Side-chain replacements in a nanobody designed against Tai4

The target was the T6SS amidase immunity protein of the Tai4 family from Pluralibacter gergoviae.

Target sequence: MGAKIIHRYYIFMLMIVSLSAAAKVLPETSSFTQQQIFTHWVENRCIGKITADKALVSDANASAAAWLEVSSLPVEVFEKADAAIDKGLKEPLTGSTHYSYNVLKCTLIAQSRDIQHLYSQ

Starting nanobody (VHH), numbered sequentially like the target: QVQLQESGGGLVQAGGSLRLSCAASGRAFSLYAIGWFRQAPGTEREFVAAIETVVGDTYYADSVKGRFTISIDKAKNTVYLQMNSLKPEDTAVYYCAAGFGPYSPSKYAYWGQGTQVTVSS

Predicted structure:
């Protein structure tokens, strides 16, 4: 029984322990970049503004608060972003269909120059 | 643009009750949350309670749950903190705040001046 056999056992045992560690089904919010965290906050906050369904408003706002919890940005950035969401929602997003596309509009607002500029200041 | 004014503090015997009021103006109710924080001498400001301004979801610190109740009267632009079964440990300056919380003081953009609550044994 040489040192090489013992080394192979330790490598195999370490790989087994690593493979047996429970992997999370969904990533943690803290694993995202600060820019992604800010963008997701804007998306969720915007969703909470475009619906009359109180359950969805509550869930969207709670989801935004969860993103905010892991943000390092100062609160003043989020105040400016909240106002920019309101401004963006007033801009028309019209087309030939009967859909309002407010969910798409929230995605576009979150990716807009006005919003992303607030992050990069 | 957002102003917050607390009232209703004072001296009370242990086991007694007080109701704090926070008169809010401006955009306070368009933010995510209005909350109460407290600070005793030599300690950091701690979360007490918060209310979400659209759907009215409430949040409480474990130390006050079941004894304190936060409520909102949008017609009067006022948030209340009903404090029952008061203990000497509840002695602090109580601050009203508005922001994107609910929990962390760093996520609140606007703060009132504070009102003293003293609970004597």
């Amino acid at each position: 029984m040489g040192a090489k056999i013992i080394h192979r056992y330790y490598i195999f045992m370490l790989m087994i322990v690593s493979l047996s560690a429970a992997a999370k089904v969904l990533p943690e919010t803290s694993s995202f970049t600060q820019q992604q965290i800010f963008t997701h906050w804007v998306e969720n906050r915007c969703i909470g503004k475009i619906t009359a369904d109180k359950a969805l408003v509550s869930d969207a706002n709670a989801s935004a608060a969860a993103w905010l919890e892991v943000s390092s940005l100062p609160v003043e950035v989020f105040e400016k972003a909240d106002a920019a969401i309101d401004k963006g929602l007033k801009e028309p997003l019209t087309g030939s269909t009967h859909y309002s596309y407010n969910v798409l509009k929230c995605t576009l607002i979150a990716q807009s120059r006005d919003i992303q500029h607030l992050y990069s200041q | 643009q957002v102003q917050l004014q607390e009232s209703g503090g004072g001296l009370v015997q242990a086991g007694g009750s007080l109701r704090l009021s926070c008169a809010a103006s401006g955009r306070a109710f368009s933010l995510y949350a209005i909350g109460w924080f407290r600070q005793a001498p030599g300690t950091e400001r701690e979360f007490v309670a918060a209310i979400e301004t659209v759907v009215g979801d409430t949040y409480y610190a474990d130390s006050v749950k079941g004894r304190f109740t936060i409520s909102i009267d949008k017609a009067k632009n006022t948030v209340y903190l009903q404090m029952n079964s008061l203990k000497p440990e509840d002695t602090a300056v109580y601050y009203c705040a508005a922001g994107f919380g609910p929990y962390s003081p760093s996520k609140y953009a606007y703060w009132g001046q504070g009102t003293q609550v003293t609970v004597s044994s």

None of these binders was made or assayed, so all structures and effects on binding are predictions.

(1) The V54->I/K107->N/A109->Y mutant ranked level with the starting design. In CDR2, I54 rested against target V57 as valine had. In CDR3, N107 gave up the lysine's hydrogen bonds to the backbone of target L68 and S71 but formed one to target E69, while Y109 extended the alanine's contact with target V75 to E76 and E79. Gains and losses may have cancelled, and the starting design remained the current lead.

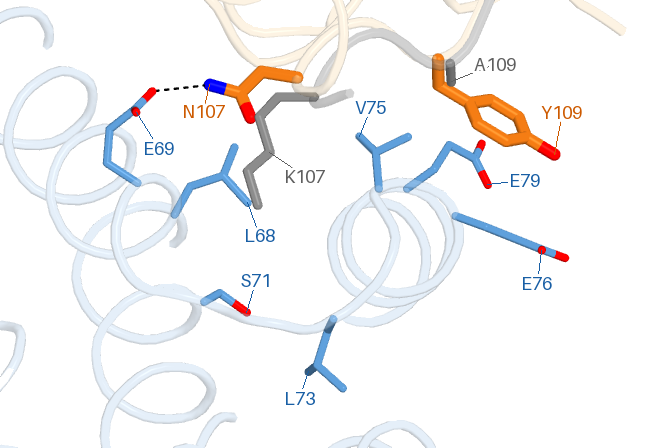
K107->N and A109->Y near target L68, E69, V75 and E79, with old side chains gray, new ones orange and target residues blue. Dashes in these pictures mark polar contacts in a single prediction; the text follows the consensus of the predictions, so the two can differ.

(2) Y32->W/K107->T/A109->R ranked far higher and became the current lead. In CDR1, W32 lay against target N61 and A62, where tyrosine had met N61 and A65. T107 kept only the contact with target L68. R109 stretched across target V75, E76 and E79 and formed a salt bridge with E79. A positive charge plausibly suited this acidic helical surface, although the gain could not be assigned to any one replacement.

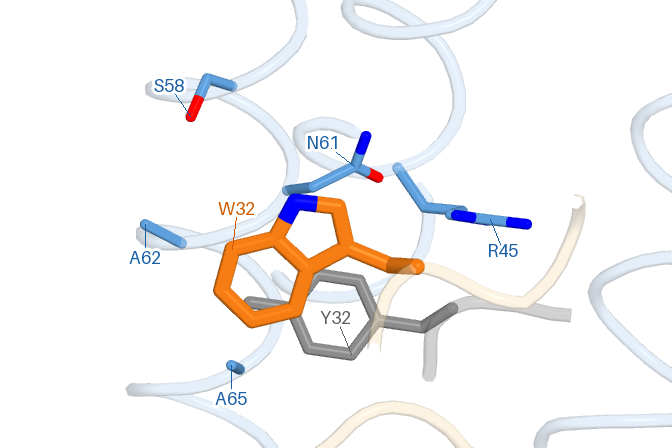
Y32->W beside target N61, A62 and A65.

(3) V54->Y/G101->Q was predicted to be very harmful. Binder V54 had leaned on target K54 and V57, and G101 in CDR3 had only grazed target A65 and E69. The mutant could not be placed reliably on the target. Either larger side chain might have crowded the interface.

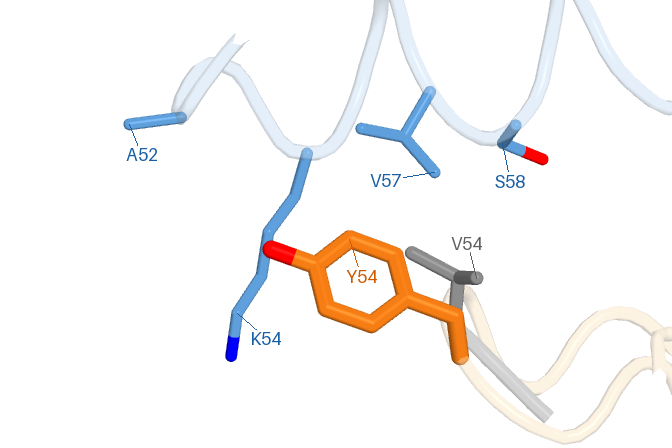
V54->Y laid onto the earlier design's pose, near target K54, V57 and S58.

(4) P102->L, in CDR3, ranked higher and was carried forward. Proline had just brushed target A65, and leucine was similarly marginal beside target E69, so direct contact did not explain the gain. Elsewhere, binder L31 gained a backbone hydrogen bond to target R45 and binder T107 met target E69, while binder E52 lost a hydrogen bond to target S58. Removing the rigid proline may have let the loop settle differently.

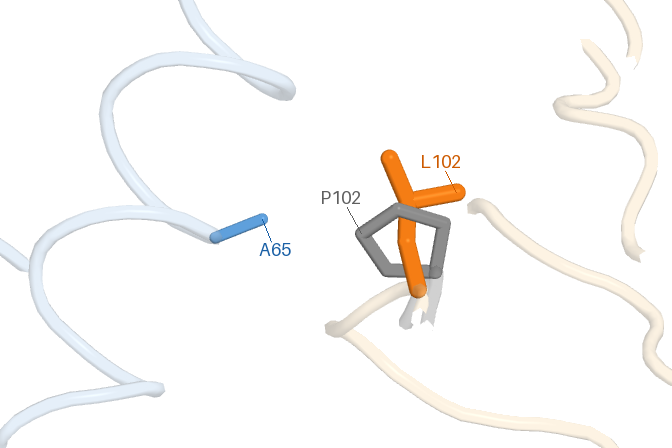
P102->L near target A65.

(5) The CDR2 replacement E52->Q ranked far below the current lead. Glutamate had been at the edge of contact with target S58, and glutamine only skimmed S58 and A62. Binder D57 gained a hydrogen bond to target S58, but binder L31 lost its bond to target R45, and binder V54 left target K54 and S58. These changes did not clearly account for so large a drop.

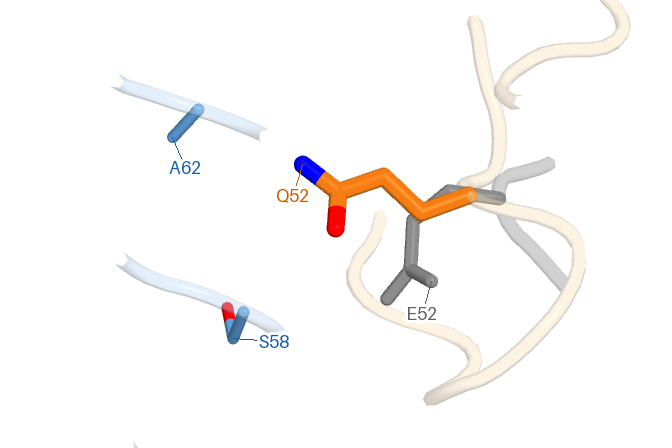
E52->Q near target S58 and A62.

(6) E52->Q/D57->T was predicted to be harmful. Here Q52 hydrogen-bonded to target S58, including its backbone, and T57 also bonded to S58, whereas the aspartate had made no lasting contact. Binder L31 again lost its bond to target R45, and binder V54 withdrew from target K54 and V57. Threonine appeared to soften the penalty of E52->Q without removing it.

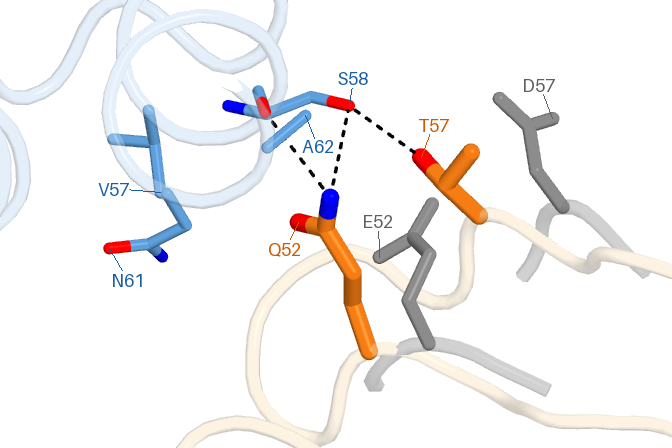
E52->Q and D57->T around target V57, S58 and N61.

(7) On its own, V54->E ranked lower. Valine had sat against target K54, V57 and S58, and glutamate retained K54 and V57 without forming a salt bridge to the lysine. Binder F100 also lost contact with target V75. A carboxylate was probably a poor neighbour for the nonpolar target V57.

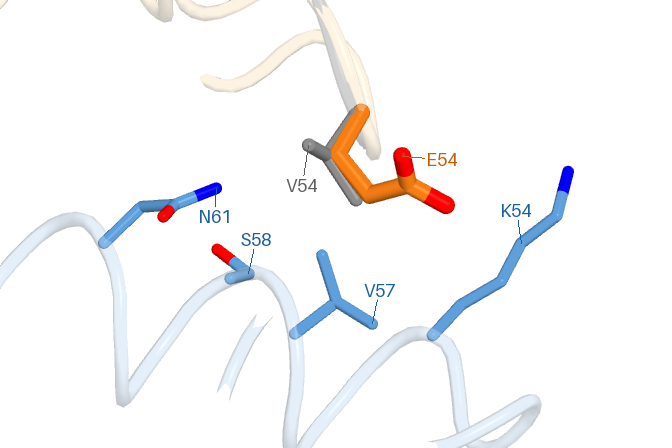
V54->E beside target K54, V57 and S58.

(8) The W32->F/V55->Q/L102->D mutant ranked far lower. In the current lead, W32 had touched target N61 and A62, V55 in CDR2 had touched target K54 and S58, and L102 had lain near target E69. No trustworthy binding arrangement emerged for the mutant. Repulsion between D102 and target E69 was one possible cause, as was the loss of nonpolar surface at binder positions 32 and 55.

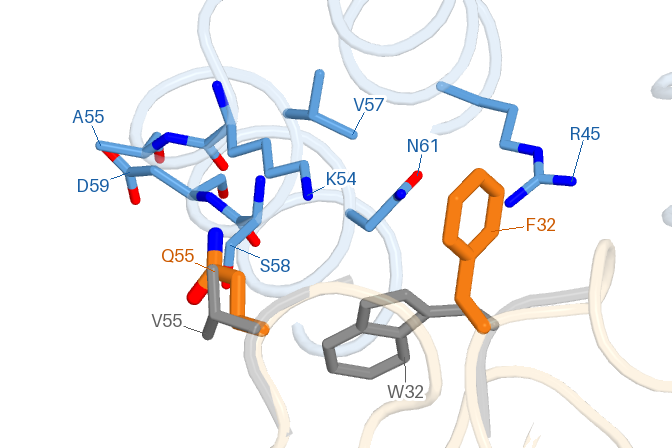
W32->F and V55->Q laid onto the earlier design's pose, near target R45, K54, S58 and N61.

(9) L102->W/Y103->L/S106->A, all in CDR3, was predicted to be harmless, though no improvement. W102 gained a backbone hydrogen bond to target E69, and L103 kept the tyrosine's backbone bond to E69 while reaching target V25. Like serine, A106 hardly met target V75. Backbone bonds need no particular side chain, which may explain the tolerance. The current lead was retained.

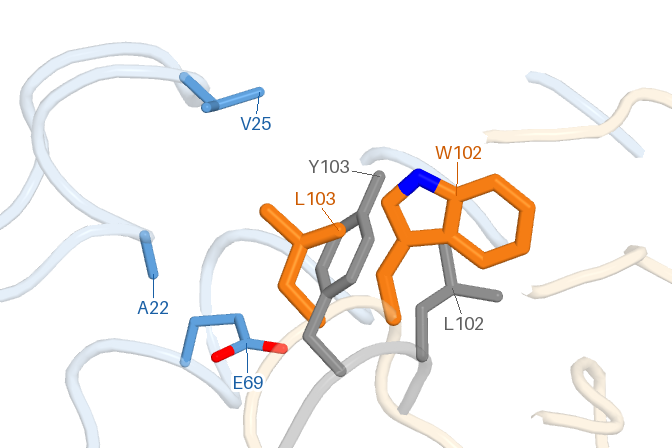
L102->W and Y103->L near target A22, V25 and E69.

(10) Y108->W, also in CDR3, ranked lower. Neither ring made more than glancing contact with target V75. Farther away, binder L31 lost its bond to target R45 and binder V54 left target K54 and V57, although binder V55 gained contact with target V57. The effect was presumably indirect, perhaps through the shape of the loop.

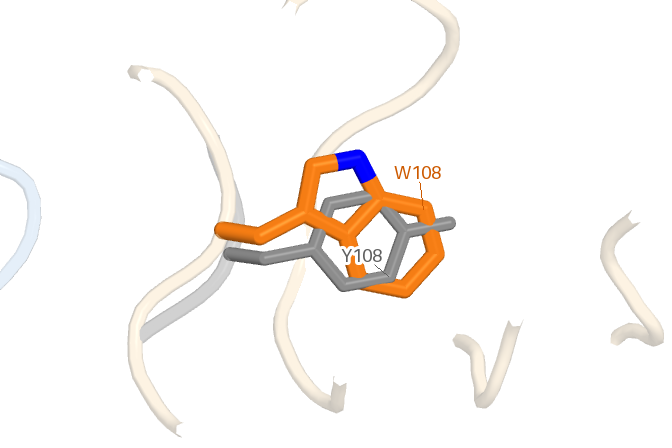
Y108->W with the old binder laid onto the new pose, and no target residue close enough to be drawn.

(11) For E52->Q/T107->K, the prediction was harmful. Q52 hydrogen-bonded to target S58, and K107 kept the threonine's contacts with target L68 and E69 while restoring bonds to the backbone of L68 and S71. The binder shifted on the target, again losing the bond from its L31 to target R45. Since E52->Q alone had fared worse, the drop could not be blamed on the lysine.

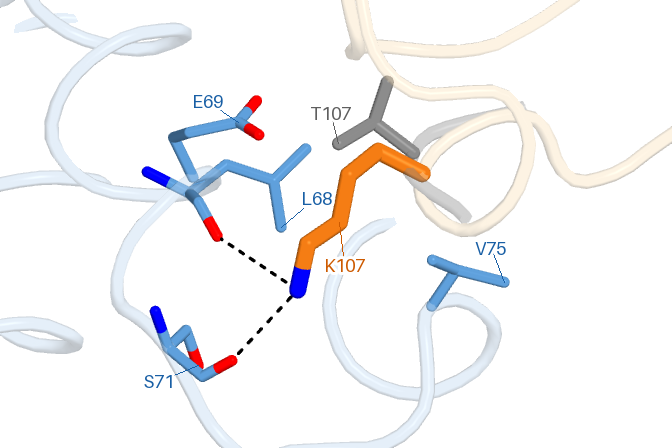
T107->K near target L68, E69 and S71, with the old binder laid onto the new pose.

(12) Y110->N, at the end of CDR3, ranked lower. Tyrosine had both lain against target E79 and hydrogen-bonded to it, whereas asparagine made no persistent contact, probably because it was too short. A new salt bridge between binder R109 and target E76 did not make up the loss.

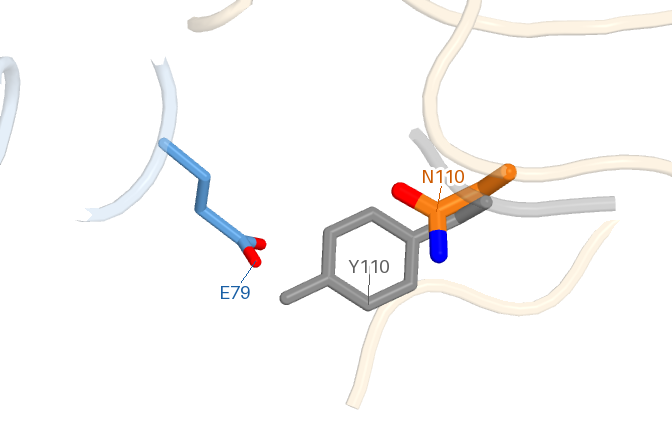
Y110->N beside target E79.

(13) The single replacement V55->W was predicted to be strongly harmful. Valine had fitted against target K54 and S58. Tryptophan kept K54 but exchanged S58 for target A55, and binder F100 lost target V75. The indole was probably too large to lie close along this helix.

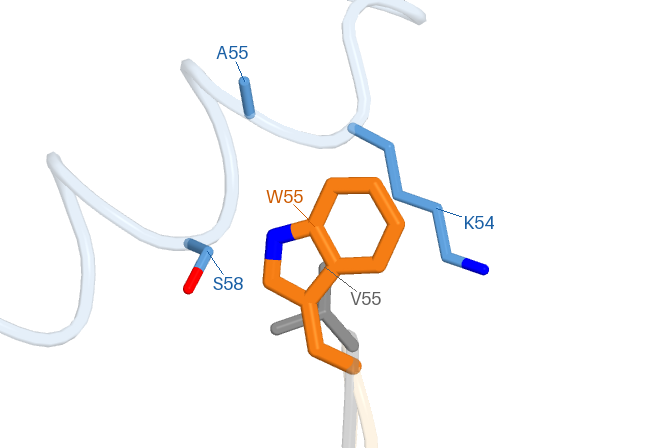
V55->W near target K54, A55 and S58.

(14) V54->E/G101->A ranked below the current lead. Of the valine's partners, target K54, V57 and S58, E54 kept only V57. A101 pressed against target A65, which glycine had scarcely reached, but binder S104 lost its backbone bond to target E69 and binder T107 also left E69. V54->E had already been unfavorable alone, so alanine showed no rescue and its own effect remained unclear.

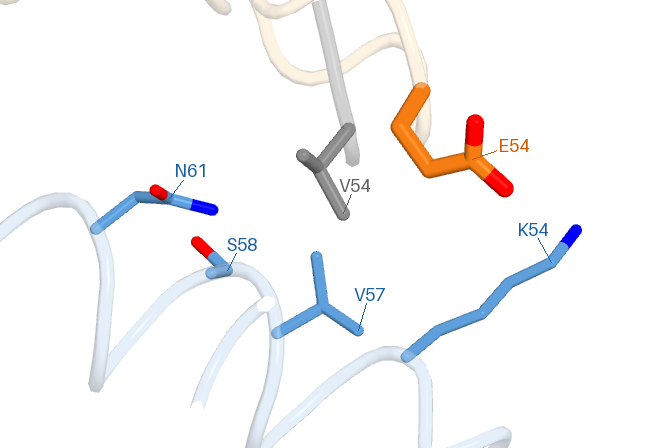
V54->E near target K54, V57, S58 and N61.

(15) W32->I/E52->Q ranked higher and became the current lead. I32 lay against target R45 and N61, in place of the tryptophan's N61 and A62. Unlike the loosely engaged glutamate, Q52 nestled against target S58 and hydrogen-bonded to its backbone and to target N61. Binder L102 reached target A62 and binder D57 bonded to target S58. Because E52->Q alone had been very harmful, the smaller residue at 32 may have made room for glutamine to reach N61. The bond from binder L31 to target R45 was lost here too, so that loss was unlikely by itself to explain the earlier drops.

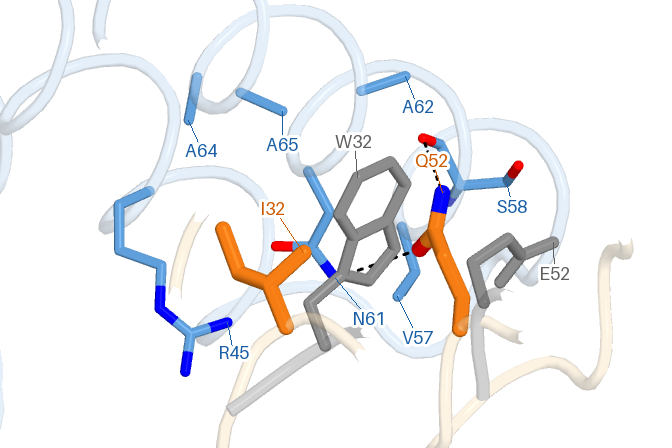
W32->I and E52->Q around target R45, S58, N61 and A62.

(16) Q52->G/S104->N/S106->W was predicted to be harmful. Glycine gave up the glutamine's hydrogen bonds to target S58 and N61. In CDR3, N104 still bonded to target E69 but lacked the serine's backbone bond, and W106 spread over target L68 and E69, where serine had only approached V75. The missing Q52 bonds were a likely cost, though not tested separately.

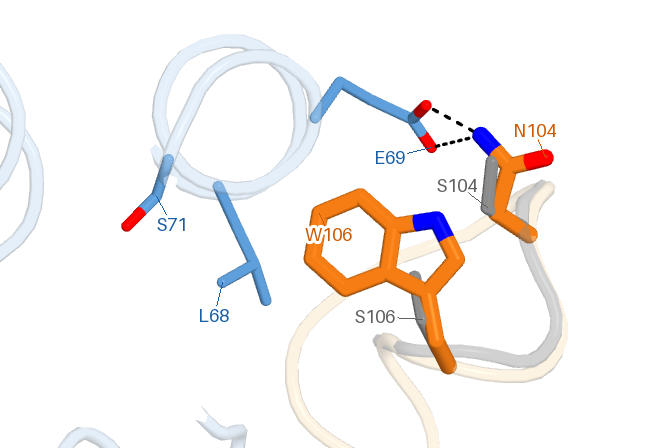
S104->N and S106->W near target L68, E69 and S71.

(17) The G101->Y mutant ranked far lower. Glycine had made only faint contact with target A65 and L68, whereas tyrosine lay against A65 and E69 and hydrogen-bonded to E69. However, binder Q52 lost its hold on target S58 and N61. The ring may have wedged the binder away from the helix, at a cost greater than its new contacts repaid.

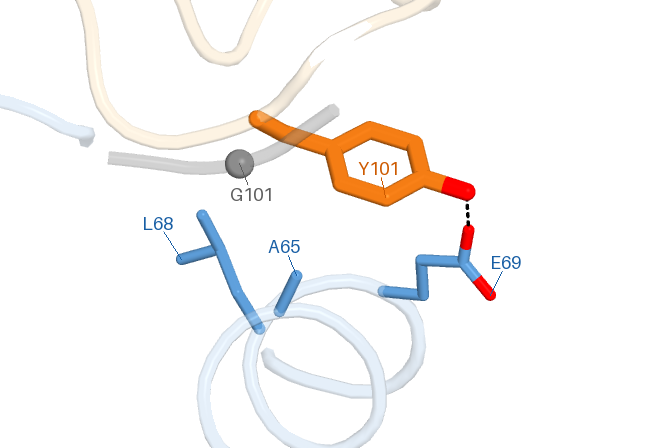
G101->Y beside target A65, L68 and E69.

(18) R27->S/G101->N/Y103->I was predicted to be very harmful. Neither arginine nor serine at CDR1 position 27 engaged the target consistently, and I103 lost the tyrosine's slight contact with target E69. N101 touched target L68 and bonded to E69, but binder S104 lost its backbone bond to E69. The result was consistent with limited room at position 101, although the other replacements may have contributed.

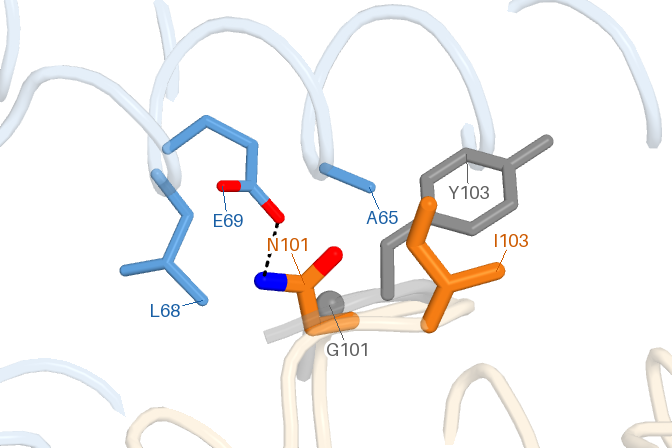
G101->N and Y103->I near target A65, L68 and E69.

The best design overall was mutant 15, which differed from the start by Y32->I/E52->Q/P102->L/K107->T/A109->R. It ranked far above the starting design, and its interface was predicted with confidence.

Final sequence: QVQLQESGGGLVQAGGSLRLSCAASGRAFSLIAIGWFRQAPGTEREFVAAIQTVVGDTYYADSVKGRFTISIDKAKNTVYLQMNSLKPEDTAVYYCAAGFGLYSPSTYRYWGQGTQVTVSS

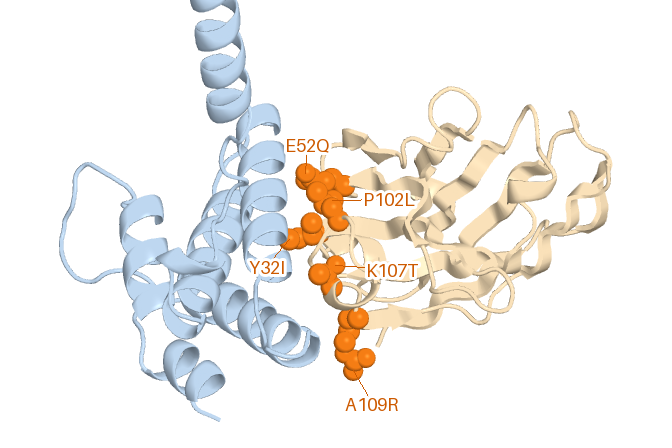
The final complex, with the target pale blue, the binder pale orange and side chains that differ from the start shown as orange spheres.

On this largely helical site, the predictions favored a long, positive side chain at binder position 109 and tyrosine at 110, both engaging target E79. The arginine was introduced with other replacements, whereas shortening Y110 was harmful by itself. Binder F100, never replaced, supplied an aromatic contact with target W41, E79 and D82. Leucine was preferred to proline at 102, finally lying against target A62 and A65, while binder S104 bonded to target E69 and binder T107 covered target L68 and E69.

Around target R45, S58 and N61, the predictions favored isoleucine at binder position 32 paired with glutamine at 52, supported by hydrogen bonds from the binder's S30 backbone to R45 and its D57 to S58. Compact nonpolar residues suited binder positions 54 and 55 near target K54 and V57, and glycine suited 101, where every mutant with a larger residue ranked lower. The choices to avoid were Q52 alongside W32, glutamate at 54, tryptophan at 55 or 108, and bulk at 101, even when it added a hydrogen bond.